Student: The target is a DUF6984 family protein from Aureibaculum.

Target sequence: MKPIRDLTKEEIELTTYLLSLIPEFDVEIPKKAWTMDDEEMGSISFDLEGKAEFGEVLIQAEYEDTDGVTVLITLTEDKGGNLFELDFWKTDFTKLIEYPKPEKINQENDNN

Starting minibinder: DYEERLKKYQKIFYILRRALRKNKNKELQILLSAYALAIRDNGDDDDIIYEVLRDLIRALKEFGYYEVVEKVEEVLR

All structures and binding effects here are computed, not measured.

The first trial changes the binder by I15F/R18L/L32Y/S33L. On the target, I15 grazes F54, R18 meets F84 and pairs with E85, L32 and S33 rest on W89, and S33 hydrogen-bonds to T91's backbone. What happens?

Tutor: It comes out far behind in the prediction, so the start remains the parent. F15 gains contact with target F54, and Y32 and L33 stay on W89, but the E85 salt bridge and T91 hydrogen bond disappear. Those polar losses may outweigh the added bulk.

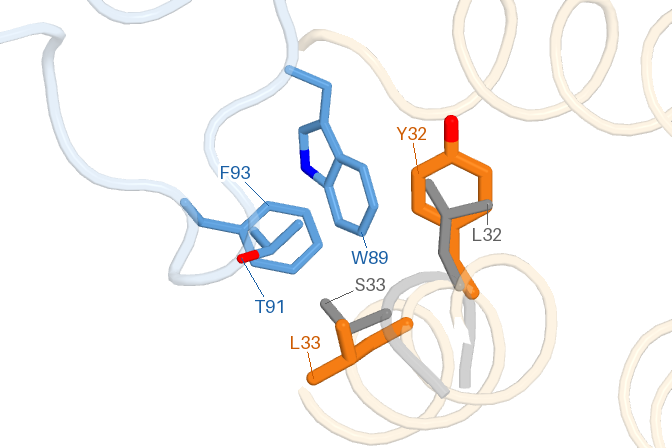
S33L and L32Y near target W89, T91 and F93, with old side chains gray, new ones orange and target residues blue. Dashes in these pictures mark polar contacts in a single prediction; a bond that most other predictions lack is treated as absent in the text.

Student: What about K11R/F13Y/Y14F/K24A? K11 pairs with target E56, K24 with E39, and F13 covers L72 and W89. Y14 lies across the target's strands, hydrogen-bonding to E85.

Tutor: This falls behind the parent. R11 keeps its salt bridge, but Y13 leaves W89, A24 loses E39, and F14 lacks the hydroxyl that bonds to E85. Any of these could contribute.

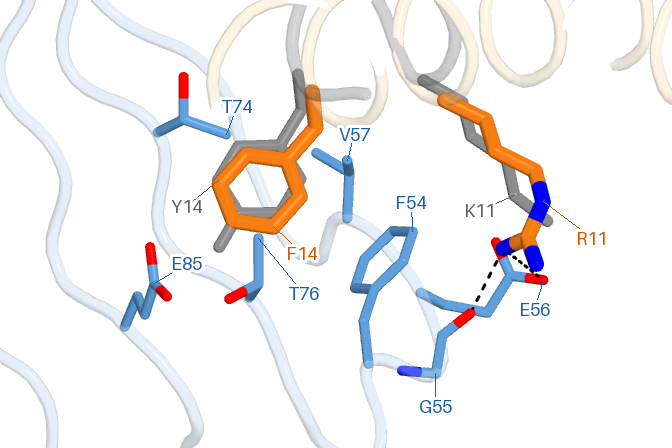
Y14F and K11R near target F54, E56 and E85.

Student: And Y2I/L32A? Y2 brushes target N109, and L32 leans on W89.

Tutor: The prediction is about level. I2 has no lasting contact and A32 hardly reaches W89, suggesting neither original side chain is essential.

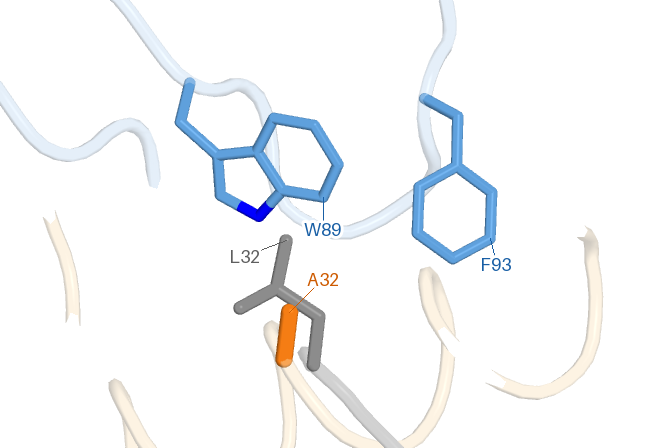
L32A beside target W89 and F93.

Student: Next is Y14F/R21Q. Y14 bonds to target E85, while R21 pairs with E85 and D87.

Tutor: It comes out behind. F14 keeps much of the packing without the hydrogen bond, and neutral Q21 only skims the target's M36–D38 loop. Removing two partners of E85 together may be the cost.

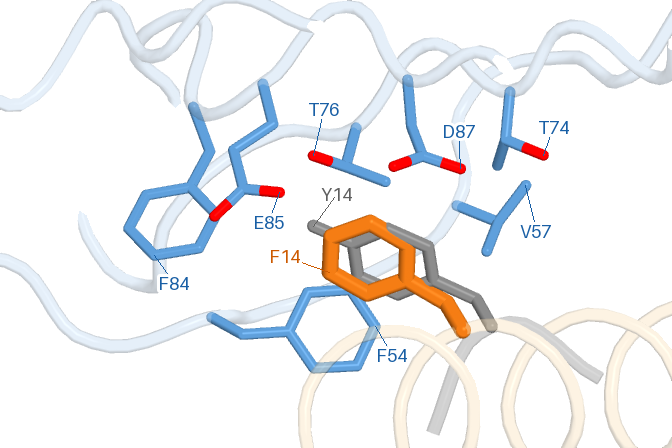
Y14F among target F54, T76, E85 and D87.

Student: How does Y2L/Y14L/R21K/R40L fare? Besides the contacts of Y2, Y14 and R21, it affects R40's salt bridge to target E62 and hydrogen bond to T70.

Tutor: The prediction puts it far behind. L14 covers less surface, K21 touches only target D37, and L40 meets E62 and L72 without polar bonds. Several acidic groups lose partners, a plausible penalty.

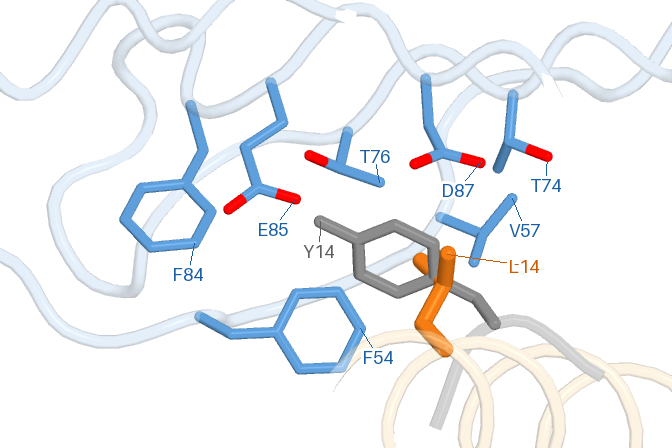
Y14L among target F54, V57, T74 and E85.

Student: Then R17T/K24W? R17 pairs with target D38 and D87, bonds to F88's backbone and touches W89. K24 pairs with E39.

Tutor: That lands behind. T17 retains only W89, and W24 lies against D38, E39 and W89. Aromatic packing apparently cannot replace the charge pairs on this acidic patch.

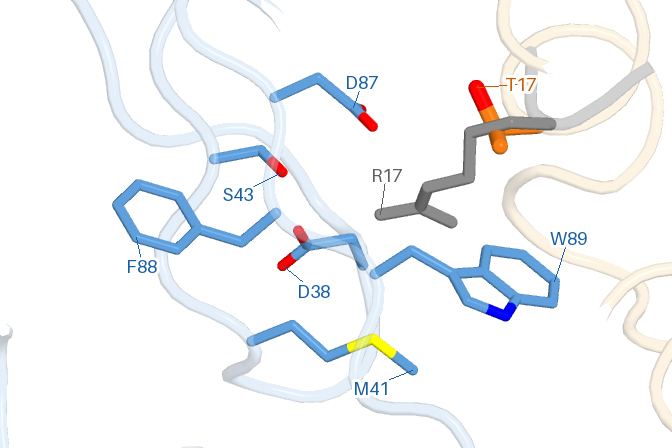
R17T near target D38, D87, F88 and W89.

Student: Take Y14V/K24Y/Q29Y/D44S. Y14 spans the strands, K24 pairs with target E39, Q29 touches F93, and D44 bonds to N112.

Tutor: It comes out roughly even. V14 still meets target F54, V57 and T76, Y24 and S44 lose contact, and Y29 reaches both W89 and F93. So Y14 is replaceable here, perhaps because Y29 compensates.

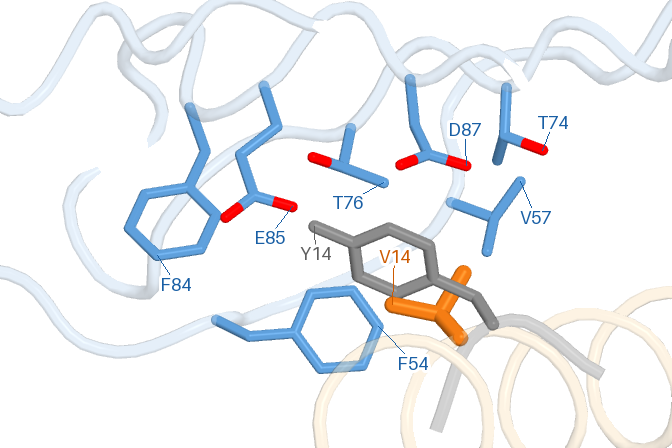
Y14V among target F54, V57 and T76.

Student: What of Q10M/R21H/L32F/L37M? Q10 touches target Q60, R21 bridges E85 and D87, L32 meets W89, and L37 grazes T91.

Tutor: Neither side leads in the prediction. H21 loses both salt bridges and M37 makes only faint contacts, but M10 adds target V57 and F32 adds F93. The extra packing may offset the lost charge.

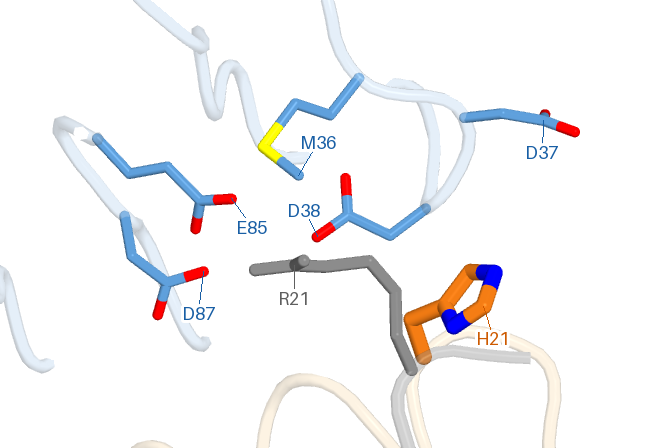
R21H near target D38, E85 and D87.

Student: And L20I/L37F? L20 has no stable partner, and L37 just reaches target T91.

Tutor: This comes out ahead in the prediction and becomes the parent. F37 settles against target T70 and T91, while I20 brushes W89. The larger ring probably fills space that leucine leaves open, though neither change appears alone.

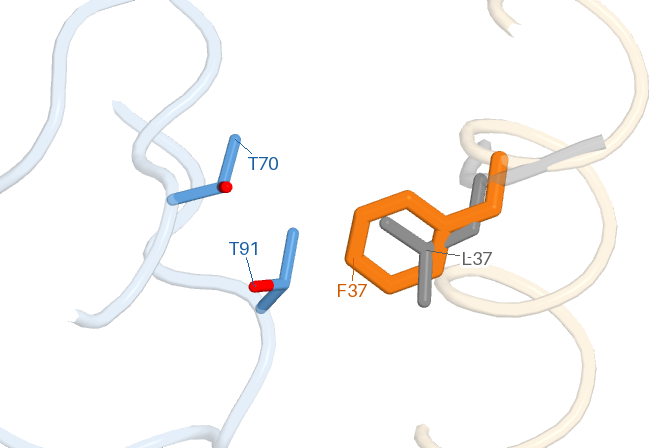
L37F beside target T70 and T91.

Student: On that parent, what does Q29R/Y35F/A36F/R77Q do? Q29 touches target W89 and F93, A36 now grazes L72, and Y35 and R77 make no lasting contact.

Tutor: It moves ahead, and all four changes carry forward. F36 fits against target T70, L72, W89 and T91, while R29 pairs with E39 and keeps F93. F35 and Q77 stay off the target, so the new ring and salt bridge are the likeliest contributors.

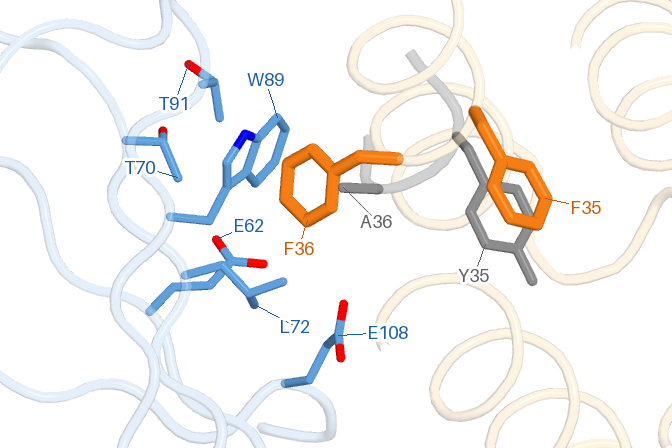
A36F and Y35F, with target T70, L72, W89 and T91.

Student: Next comes K11L/R18Q/F36L/R40Y. K11, R18 and R40 pair with target E56, E85 and E62 respectively, and F36 occupies the patch beside W89.

Tutor: The prediction drops it far behind. All three salt bridges go, and L36 reaches only L72. Q18 hydrogen-bonds to target E85 and Y40 to Q60, but these neutral bonds seem poor compensation.

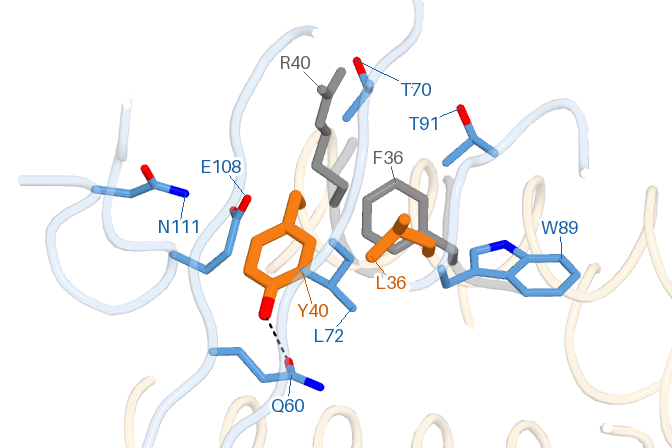
F36L and R40Y near target Q60, L72 and W89.

Student: How about Q10R/L32V? Q10 hydrogen-bonds to target Q60, and L32 now touches W89 and F93.

Tutor: It trails the parent. R10 touches Q60 without the bond, and V32 loses both aromatic partners. Either loss might matter, though alanine at 32 is tolerated in an earlier parent.

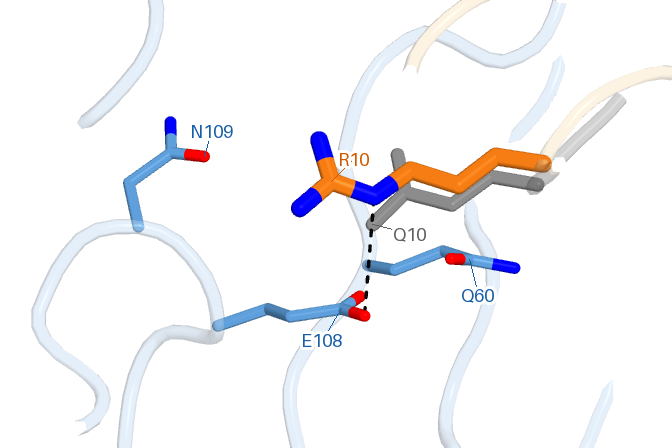
Q10R near target Q60, E108 and N109.

Student: And L6I/Y9S/Y14E/S33A? L6 and Y9 have no stable partners here. Y14 bonds to target T76 and E85, and S33 to T91's backbone.

Tutor: That comes out far behind. E14 retains V57 and bonds to target Q60, A33 loses its hydrogen bond, and binder K11 loses E56. Placing a negative charge near E85 and D87 is a likely problem.

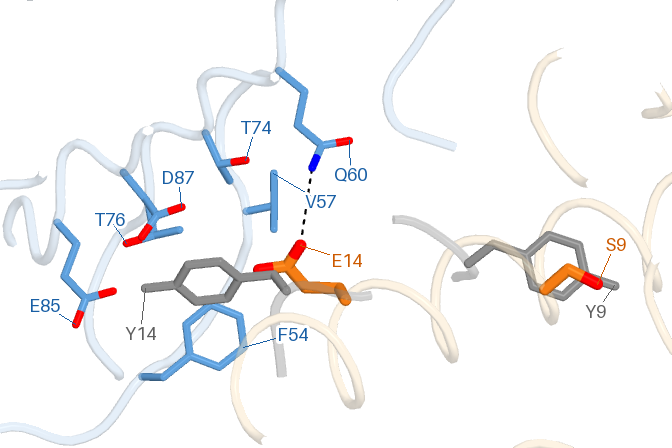
Y14E and Y9S, with target V57, Q60, E85 and D87.

Student: What about S33A/R58D? S33 touches target W89 and bonds to T91, while R58 has no target partner.

Tutor: The two designs are about level. A33 keeps W89, and D58 stays clear. The hydrogen bond looks dispensable, so leucine's bulk at 33 may be more relevant to the first trial.

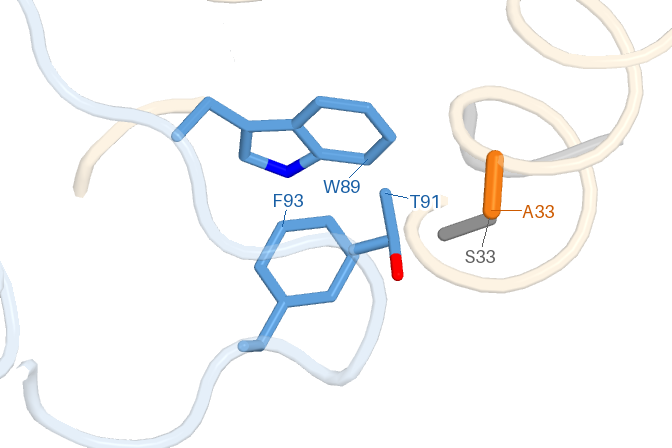
S33A near target W89, T91 and F93.

Student: Then E3R/F13L? E3 makes no lasting contact, and F13 covers target L72 and W89.

Tutor: The prediction hardly moves. R3 finds no partner, and L13 keeps only L72, which may be enough.

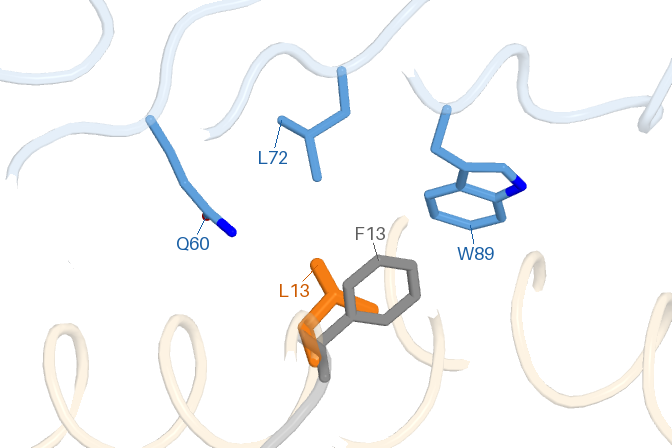
F13L near target Q60, L72 and W89.

Student: Consider Q10R/Y14A/S33A/F36Y. Q10, Y14 and S33 all hydrogen-bond to the target, and F36 sits beside its W89.

Tutor: It comes out about even. Those hydrogen bonds vanish and A14 touches only target F54, while Y36 keeps L72, W89 and T91 and bonds to E62. That bond may compensate, but the contacts don't fully explain why so much loss is tolerated.

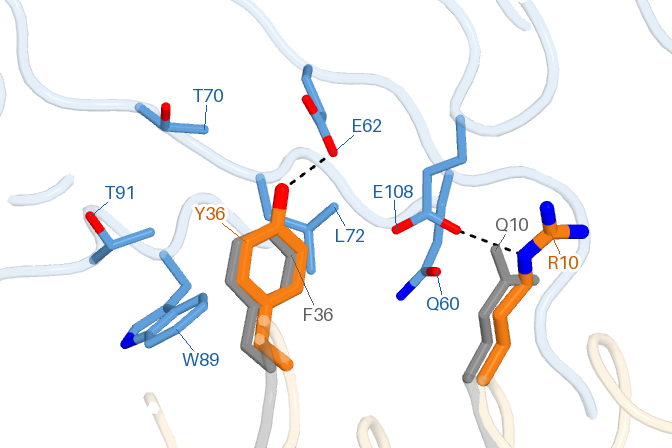
F36Y and Q10R near target Q60, E62 and W89.

Student: And F13L/K71E? F13 lies on target L72 and W89, and K71 has no stable partner.

Tutor: Again the prediction is level. L13 keeps L72 and E71 merely brushes target F54, further suggesting that position 13 needs no ring.

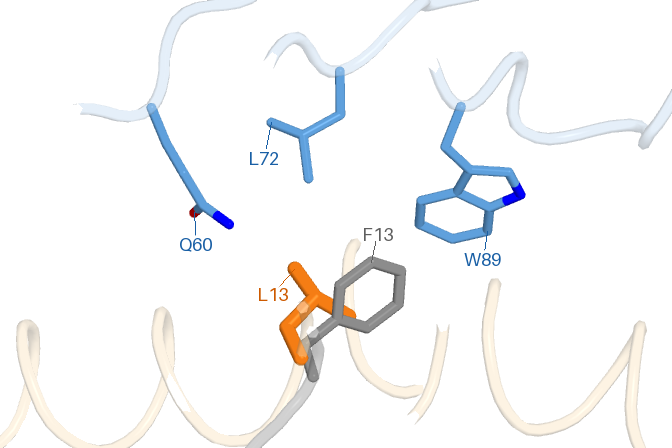
F13L beside target L72 and W89, with Q60 also shown.

Student: Which design is best overall?

Tutor: The one carrying L20I/Q29R/Y35F/A36F/L37F/R77Q, which comes out far ahead of the start and has a confidently predicted interface.

Its sequence: DYEERLKKYQKIFYILRRAIRKNKNKELRILLSAFFFAIRDNGDDDDIIYEVLRDLIRALKEFGYYEVVEKVEEVLQ

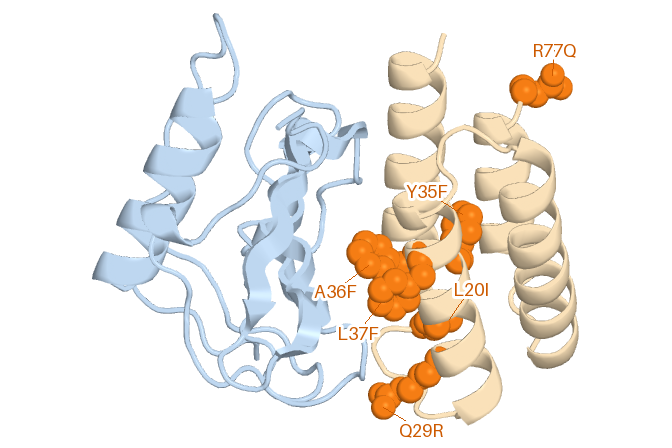
The final complex, target pale blue and binder pale orange, with side chains that differ from the start as orange spheres.

Student: What does this target want from a binder?

Tutor: The predictions favor positive side chains facing its acidic residues: binder K11 at E56, R17 at D38 and D87, R18 at E85, R29 at E39, and R40 at E62. Every trial removing the charge at 11, 17, 18 or 40 falls behind, while R21 and K24 can sometimes be replaced.

They also favor aromatic rings at binder 36 and 37, against the target's patch of T70, L72, W89 and T91. Binder 13 accepts phenylalanine or leucine, and 33 suits serine or alanine. Y14 makes broad contact, yet valine and alanine are tolerated in some combinations.

The things to avoid appear to be an acid at 14, bulk at 33, a smaller side chain at 36, and trading away several salt bridges at once. Because changes always come in groups, each of these preferences is an inference.